The target is the anti-sigma factor antagonist from Peptoniphilaceae.

Target sequence: MSFQIARQYDEDENLLVLKPKGELDITSTPDFKRVGEREYEKYKTDILINAEDLIYMDSTGLGAFIYLLKLCKDDNKKIKIINMKKSIRKLFTITQLDNLFIFEGEENE

Starting minibinder sequence: MTEKELLRILERPFLPFMRRMIREIFRENPEGEKIFEENLKSYVNEVFEELLKEEGVPESMIRRAVRSFLKSFIELYRDVRDFYKDDDDQ

Co-folded model of the target and the binder:
Amino acid sequence: MSFQIARQYDEDENLLVLKPKGELDITSTPDFKRVGEREYEKYKTDILINAEDLIYMDSTGLGAFIYLLKLCKDDNKKIKIINMKKSIRKLFTITQLDNLFIFEGEENE
Amino acid sequence: MTEKELLRILERPFLPFMRRMIREIFRENPEGEKIFEENLKSYVNEVFEELLKEEGVPESMIRRAVRSFLKSFIELYRDVRDFYKDDDDQ
């Protein structure tokens, strides 16, 4: 209800774009995993996650990112994250999981 | 109070346990999942007792939230461990 995920395949960049919106927590994490896996299996490309509309995330949401990364690693694909709020990115940095993803926007914002 | 709000309370001071999880996984400790689960249960029991003092929070709701929380974080441990286990160590 409070969580949505837009998805788009960018043909020019050969890139799967996922745009989570709202709150990513224990109640919405299954949806994020399901949609992300379905779209990734369809395209098998690098993933760009545009987090500009992600307003809240907890540790279970962090697990969803790791789940998708595992799928990508099997195919030597990467995940880039843009526009993630500093407060949410802190979950990655405190746990030292941030070095598994490519973050942009923090230095520019 | 909703179940979602209860789950957020359980999560709030969870970051030290996340760091412990990562440490045990990097150590490739065969008892790491058990240690993580035991630490998680101990934490949850402390929070559970505090939540029982809150007015208007039924015990059954608390128990459901605790069960969901434990399941989700054990799954998180396994996902992270499996990620690093499948990555050949150089």

Every structure and every effect on binding described here is computed, not measured.

## Variant 1: position 83

Changing the binder's phenylalanine 83 to leucine increases predicted affinity. The starting design has no reliable placement on the target, whereas Leu83, in binder helix 3, rests against the target's Leu69, Lys70 and Leu100 and makes a backbone hydrogen bond to Lys73. Leucine probably fits among these nonpolar groups better than a rigid ring does. The substitution is carried forward.

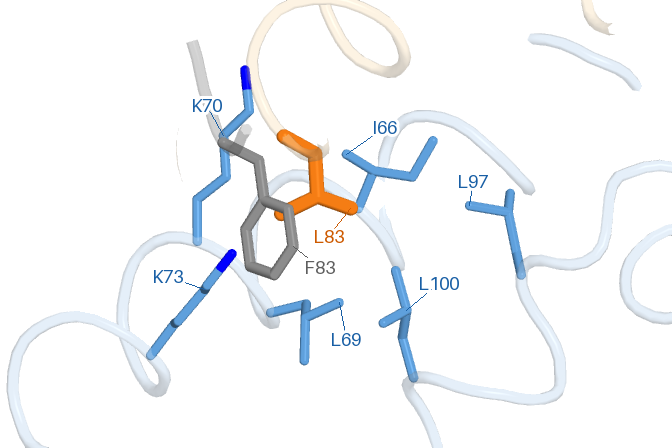
Phenylalanine 83 to leucine, with the old side chain gray, the new one orange, and target residues including Leu69, Lys70 and Leu100 blue. Each close-up shows one of several predicted models, with close polar atoms joined by dashes; the description keeps to bonds found in a majority of the models.

## Variant 2: positions 80 and 83

With valine 80 to serine and leucine 83 to alanine, predicted affinity decreases sharply. Before the change, Val80 touches the target's Leu97 and Leu83 covers its Leu69 and Leu100; afterward, the binder cannot be placed with confidence. Both substitutions remove nonpolar surface, which may leave this patch poorly covered. Neither is kept.

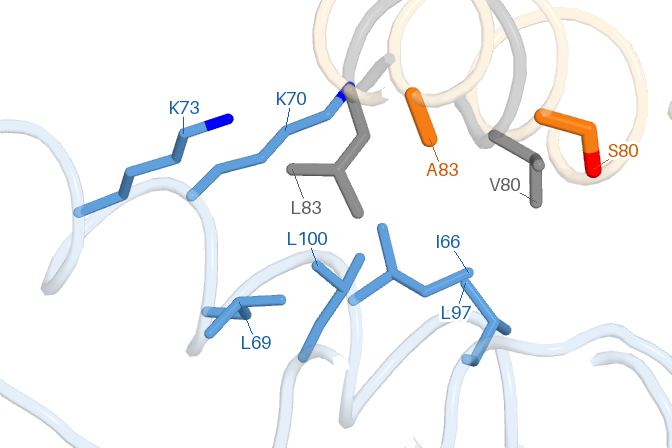
Valine 80 to serine and leucine 83 to alanine, overlaid on the earlier pose near target Leu69, Leu97 and Leu100.

## Variant 3: positions 14 and 83

Phenylalanine 14 to isoleucine, paired with leucine 83 to methionine, decreases predicted affinity. In the best design so far, Phe14 of helix 1 lies against target Asp58, Ser59, Leu62 and Leu91. Both replacements are hydrophobic, yet the model finds no dependable complex, suggesting that shape matters at one or both sites. The pair is dropped.

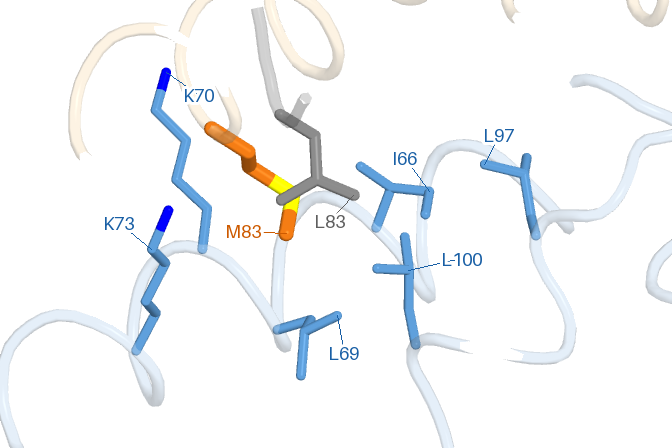
Leucine 83 to methionine beside target Leu69, Lys70 and Leu100.

## Variant 4: positions 11 and 15

This variant changes glutamate 11 to tyrosine and leucine 15 to tyrosine, and predicted affinity decreases greatly. The binder's Glu11 sits near the like charge of target Asp58, but it also hydrogen-bonds to the backbone and side chain of target Ser59. Binder Leu15 meets target Leu91 and Ile94. The tyrosines leave the pose uncertain, perhaps through crowding or lost hydrogen bonds, and are discarded.

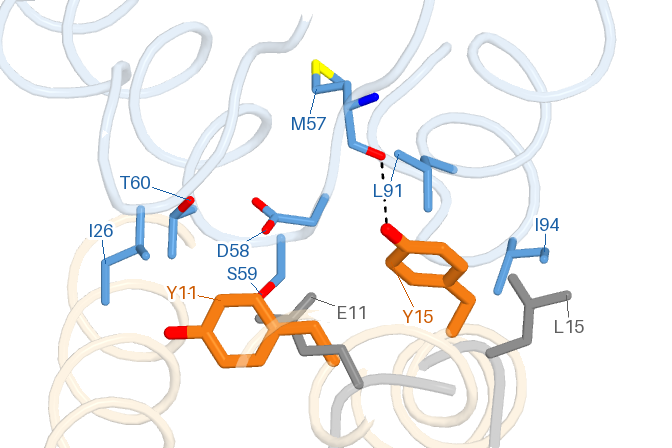
Glutamate 11 to tyrosine and leucine 15 to tyrosine, with target Asp58, Ser59, Leu91 and Ile94.

## Variant 5: positions 4 and 19

Lysine 4 to leucine and arginine 19 to tryptophan together decrease predicted affinity. Binder Lys4 forms salt bridges with Glu23 and Asp25 in a target loop, while binder Arg19 only grazes target Ile94. Leucine cannot pair with those acids, a plausible cost, though the bulky tryptophan may contribute. The variant has no trustworthy pose and is set aside.

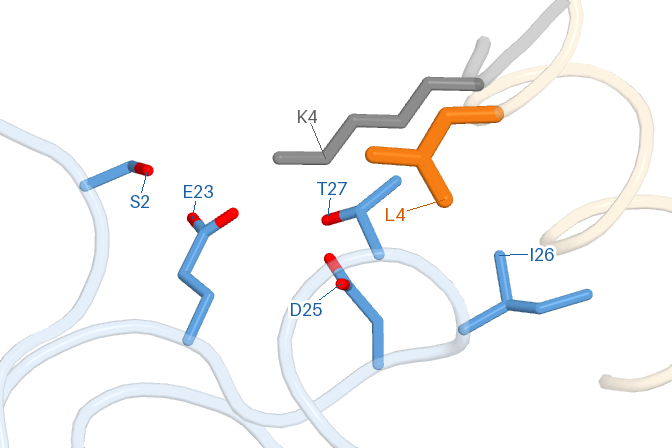
Lysine 4 to leucine near target Glu23 and Asp25.

## Variant 6: positions 4 and 26

After lysine 4 to tyrosine and phenylalanine 26 to tyrosine, predicted affinity decreases. The first substitution removes the charge facing target Glu23 and Asp25, and the second adds a hydroxyl to the ring that leans on target Gln96. New contacts cannot be assigned reliably, but the lost charge is a suspect shared with variant 5. Both original residues stay.

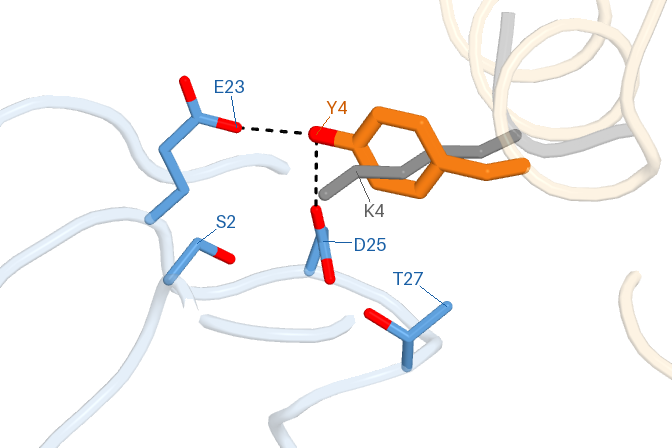
Lysine 4 to tyrosine near target Glu23, Asp25 and Thr27.

## Variant 7: positions 4 and 15

Combining lysine 4 to arginine with leucine 15 to isoleucine increases predicted affinity. Arg4 keeps the salt bridges to target Glu23 and Asp25 and also packs against Glu23. Ile15 still touches target Ile94 but gives up Leu91. Arginine's broad, charged tip may suit neighboring acids especially well, although neither substitution is tested alone. Both enter the best design so far.

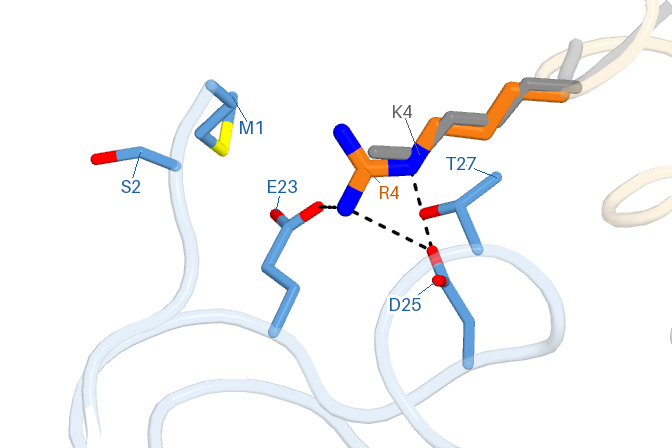
Lysine 4 to arginine beside target Glu23, Asp25 and Thr27.

## Variant 8: positions 11 and 72

Glutamate 11 to phenylalanine with serine 72 to aspartate brings a large decrease in predicted affinity. Both original binder residues hydrogen-bond to target Ser59. A phenyl ring cannot do so, and aspartate may bring unwelcome charge toward target Asp58. These explanations remain tentative because the variant's placement is unreliable. It is not retained.

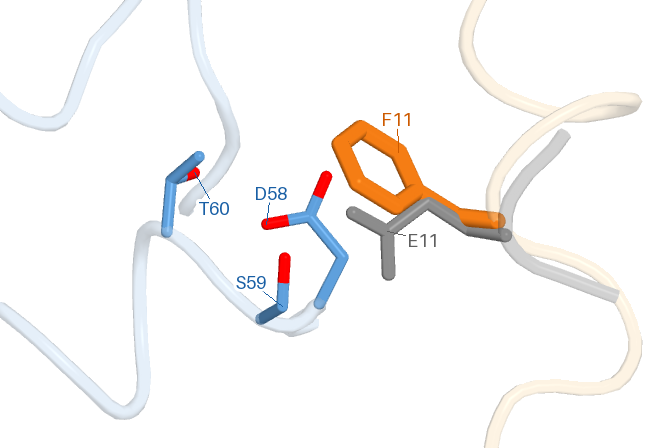
Glutamate 11 to phenylalanine, superimposed on the earlier pose with target Asp58, Ser59 and Thr60.

## Variant 9: position 18

On its own, methionine 18 to leucine decreases predicted affinity. Met18 reaches target Leu62 and Thr95, whereas the shorter, branched Leu18 reaches only Thr95. Elsewhere, binder Phe14 loses target Ser59 and Leu91, and binder Ile22 trades target Thr95 for Leu97. Binder Glu75 gains a salt bridge to target Lys33, and binder Leu76 meets target Ile66, but these apparently do not offset looser packing along helix 1. Met18 stays.

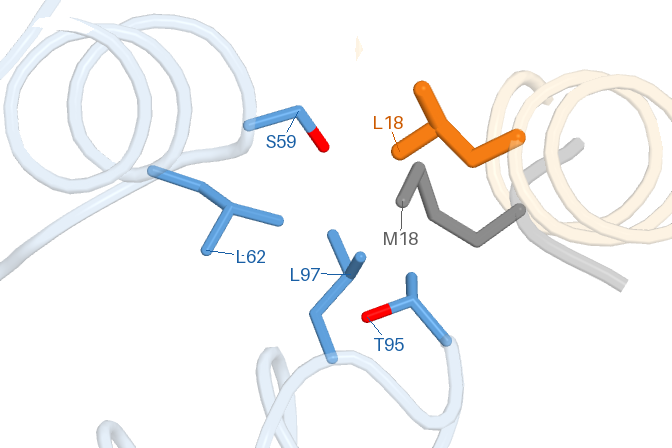
Methionine 18 to leucine among target Ser59, Leu62, Thr95 and Leu97.

## Variant 10: positions 8 and 11

With arginine 8 to lysine and glutamate 11 to phenylalanine, predicted affinity decreases steeply. Binder Arg8 pairs with target Glu23 and lies against target Tyr56, while the variant yields no credible arrangement. Lysine preserves the charge, so suspicion falls more on the loss of Glu11's hydrogen bonds. The best design so far is unchanged.

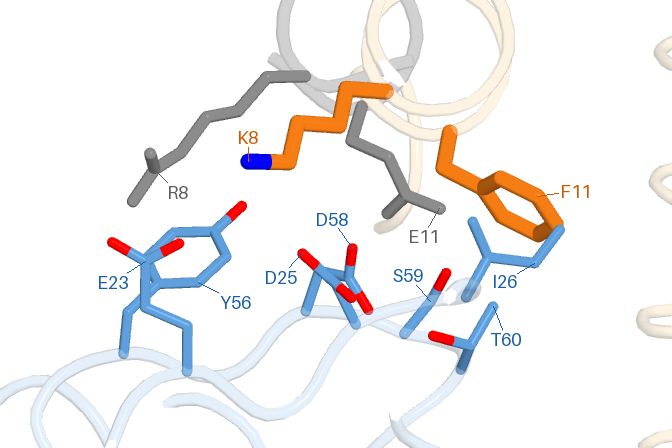
Arginine 8 to lysine and glutamate 11 to phenylalanine, with target Glu23, Tyr56, Asp58 and Ser59.

## Variant 11: positions 4 and 83

Arginine 4 to glycine and leucine 83 to phenylalanine greatly decrease predicted affinity. Glycine removes the side chain that bridges target Glu23 and Asp25, and it tends to destabilize helices. Phenylalanine restores the starting ring where leucine fits against target Ile66, Leu69, Lys70 and Leu100. Either could explain why the pose becomes uncertain, and neither is adopted.

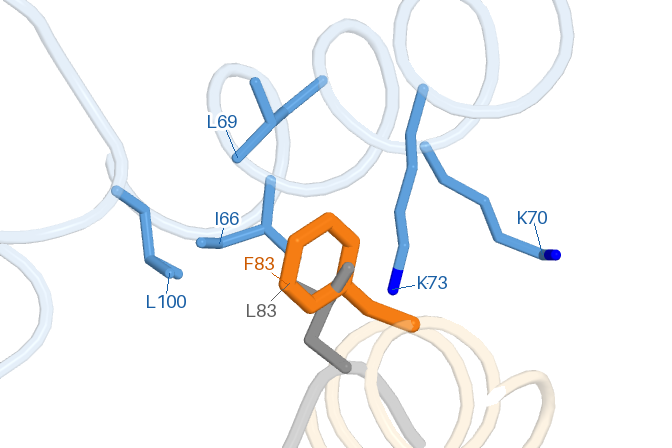
Leucine 83 to phenylalanine near target Ile66, Leu69, Lys70 and Leu100.

## Variant 12: positions 11 and 18

Here glutamate 11 to tyrosine accompanies methionine 18 to valine, and predicted affinity decreases sharply. Tyrosine is unlikely to reproduce glutamate's hydrogen bonds to target Ser59, and valine may be too short to span target Leu62 and Thr95. The modelled complex is too doubtful to check either idea, and both substitutions are dropped.

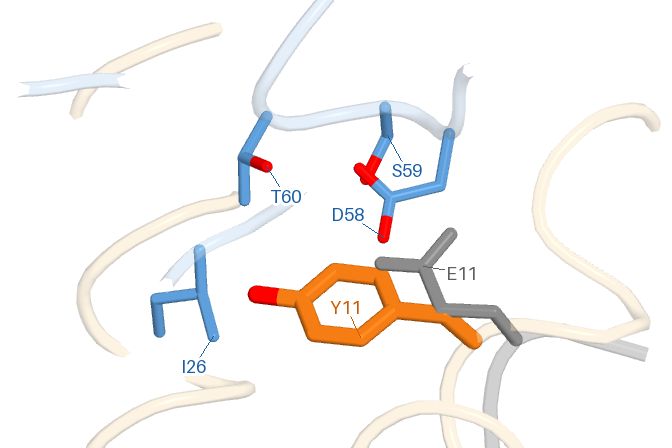
Glutamate 11 to tyrosine beside target Ile26, Asp58 and Ser59.

## Variant 13: positions 72 and 73

Changing serine 72 to phenylalanine and phenylalanine 73 to tyrosine decreases predicted affinity. Position 72 exchanges its hydrogen bond to target Ser59 for packing against Thr60, while Tyr73 keeps its contact with Ser59 and adds a hydrogen bond. Binder Arg4, Phe26 and Tyr84 gain contacts with target Thr27, Gln96 and Leu100, respectively. However, binder Arg8 leaves target Tyr56, and binder Glu11 loses its bond to the Ser59 backbone. The losses may outweigh the gains, and the variant is set aside.

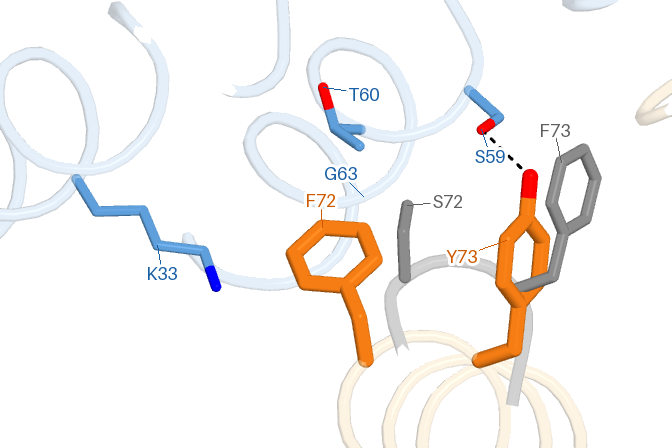
Serine 72 to phenylalanine and phenylalanine 73 to tyrosine near target Ser59 and Thr60.

## Variant 14: positions 11 and 18

Glutamate 11 to phenylalanine plus methionine 18 to leucine produces a large decrease in predicted affinity. The original residues engage target Ser59, Leu62 and Thr95, but the replacements cannot be located confidently. Leu18 alone costs less in variant 9, which points to Phe11 as the source of the extra loss. Neither is kept.

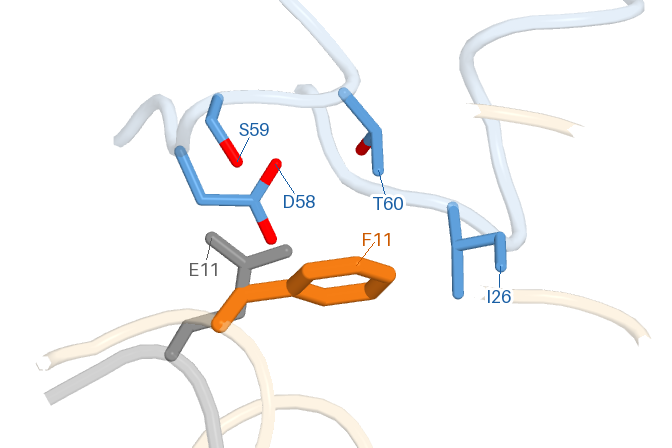
Glutamate 11 to phenylalanine beside target Asp58, Ser59 and Thr60.

## Variant 15: positions 14 and 73

With phenylalanine 14 to methionine and phenylalanine 73 to histidine, predicted affinity increases greatly. Met14 merely brushes target Ser59, giving up the ring's broader packing, and His73 replaces packing against Ser59 with a hydrogen bond. Binder Arg4 gains a hydrogen bond to target Thr27, binder Ile15 reaches Ser59, and binder Ile22 shifts from target Thr95 to Leu97. Meanwhile, binder Met18 loosens from Thr95 and binder Ser72 loses its bond to Ser59.

Replacing the phenyl rings may relieve crowding around this small polar residue, but the substitutions cannot be credited separately. Both are carried forward.

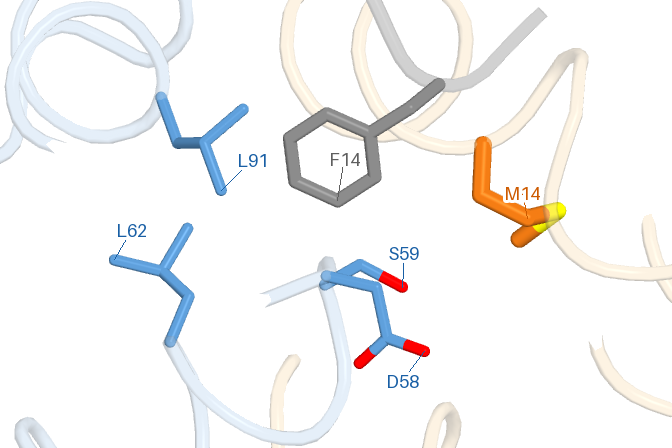
Phenylalanine 14 to methionine among target Asp58, Ser59, Leu62 and Leu91.

## Variant 16: positions 8 and 18

Arginine 8 to lysine and methionine 18 to leucine leave predicted affinity essentially unchanged. Arg8 pairs with target Glu23 and Asp25 and touches Tyr56, whereas Lys8 makes no lasting contact. Met18 now only skims target Thr95, and Leu18 skims Thr95 and Ser59, which may explain why leucine seems less costly than before. Binder Leu76 also loses target Ile66. The contacts do not explain why these losses are tolerated. Arg8 and Met18 remain.

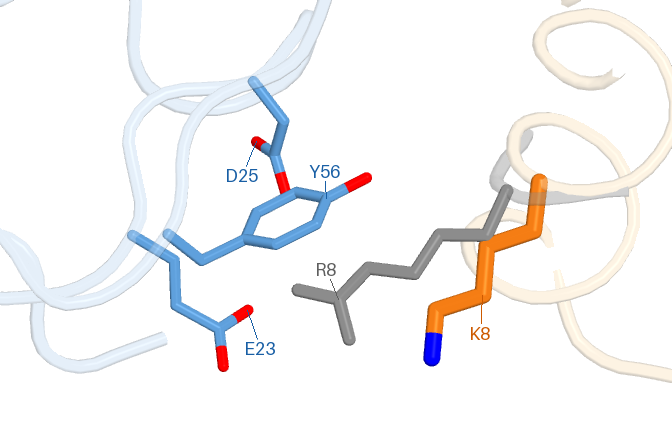
Arginine 8 to lysine near target Glu23, Asp25 and Tyr56.

## Variant 17: positions 76 and 87

Leucine 76 to phenylalanine, together with aspartate 87 to glutamine, increases predicted affinity. Leu76 touches target Gly63 and Ile66, and Phe76 extends that footprint to Ser59, Leu62 and Leu97. Glycine's lack of a side chain plausibly leaves room for the ring. Gln87 gives up aspartate's salt bridge to target Lys73 without finding a stable partner, and binder Arg8 loses target Tyr56. The wider packing is the likelier benefit, though it is not isolated. Both substitutions are kept.

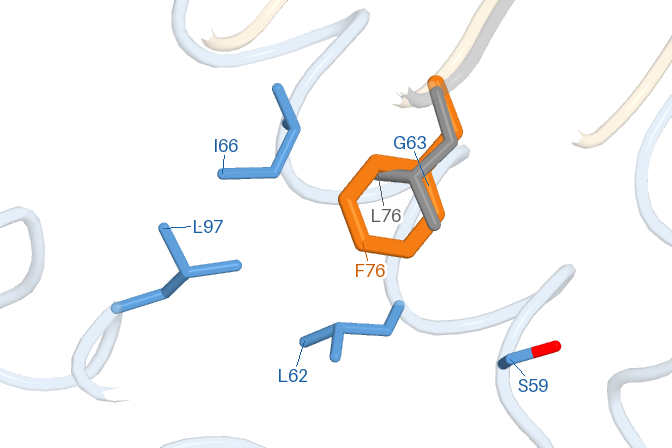
Leucine 76 to phenylalanine among target Ser59, Leu62, Gly63, Ile66 and Leu97.

## Variant 18: positions 8 and 11

After arginine 8 to valine and glutamate 11 to tyrosine, predicted affinity decreases sharply. The substitutions remove the side chains that pair with target Glu23 and hydrogen-bond to target Ser59, and no convincing complex emerges. As with the other aromatic replacements of Glu11, disruption around Ser59 is a likely cause. The variant is discarded.

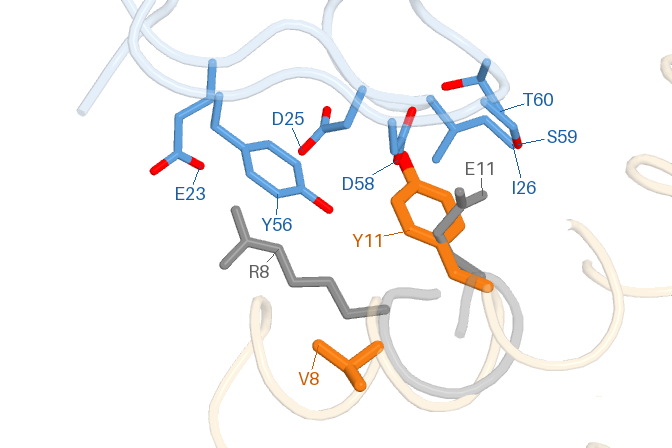
Arginine 8 to valine and glutamate 11 to tyrosine, overlaid on the earlier pose with target Glu23, Asp58 and Ser59.

## The overall design and the target's preferences

Variant 17 is the best overall, with predicted affinity far above the start and a confidently modelled interface. Its new residues are Arg4, Met14, Ile15, His73, Phe76, Leu83 and Gln87.

Final sequence: MTERELLRILERPMIPFMRRMIREIFRENPEGEKIFEENLKSYVNEVFEELLKEEGVPESMIRRAVRSFLKSHIEFYRDVRDLYKDQDDQ

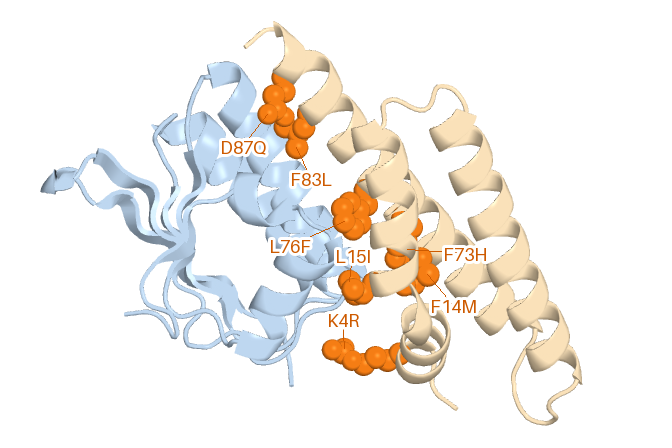
The whole final complex, with the target pale blue, the binder pale orange and side chains that differ from the start as orange spheres.

The predictions favor positive charge facing the target's Glu23 and Asp25, particularly arginine at binder position 4. Binder Arg8 also reaches this loop but seems more replaceable. Around target Ser59, they favor hydrogen bonds from binder Glu11, despite the nearby target Asp58, and the combination of a polar His73 with a flexible Met14.

Across the target's hydrophobic helical face, they favor nonpolar side chains of fitting shape. Binder Ile15 covers target Leu91 and Ile94, binder Phe76 lies over target Gly63, binder Ile22 and Val80 meet target Leu97, and binder Leu83 sits against target Ile66 and Leu69. Alongside, binder Glu75 pairs with target Lys33, and binder Asp79 and Asp82 with target Lys70, although no variant replaces these acids.

The predictions disfavor aromatic residues at binder position 11 and phenylalanine at 83. On the less direct evidence of paired substitutions, they also argue against removing the charge at position 4 or putting small side chains at both 80 and 83.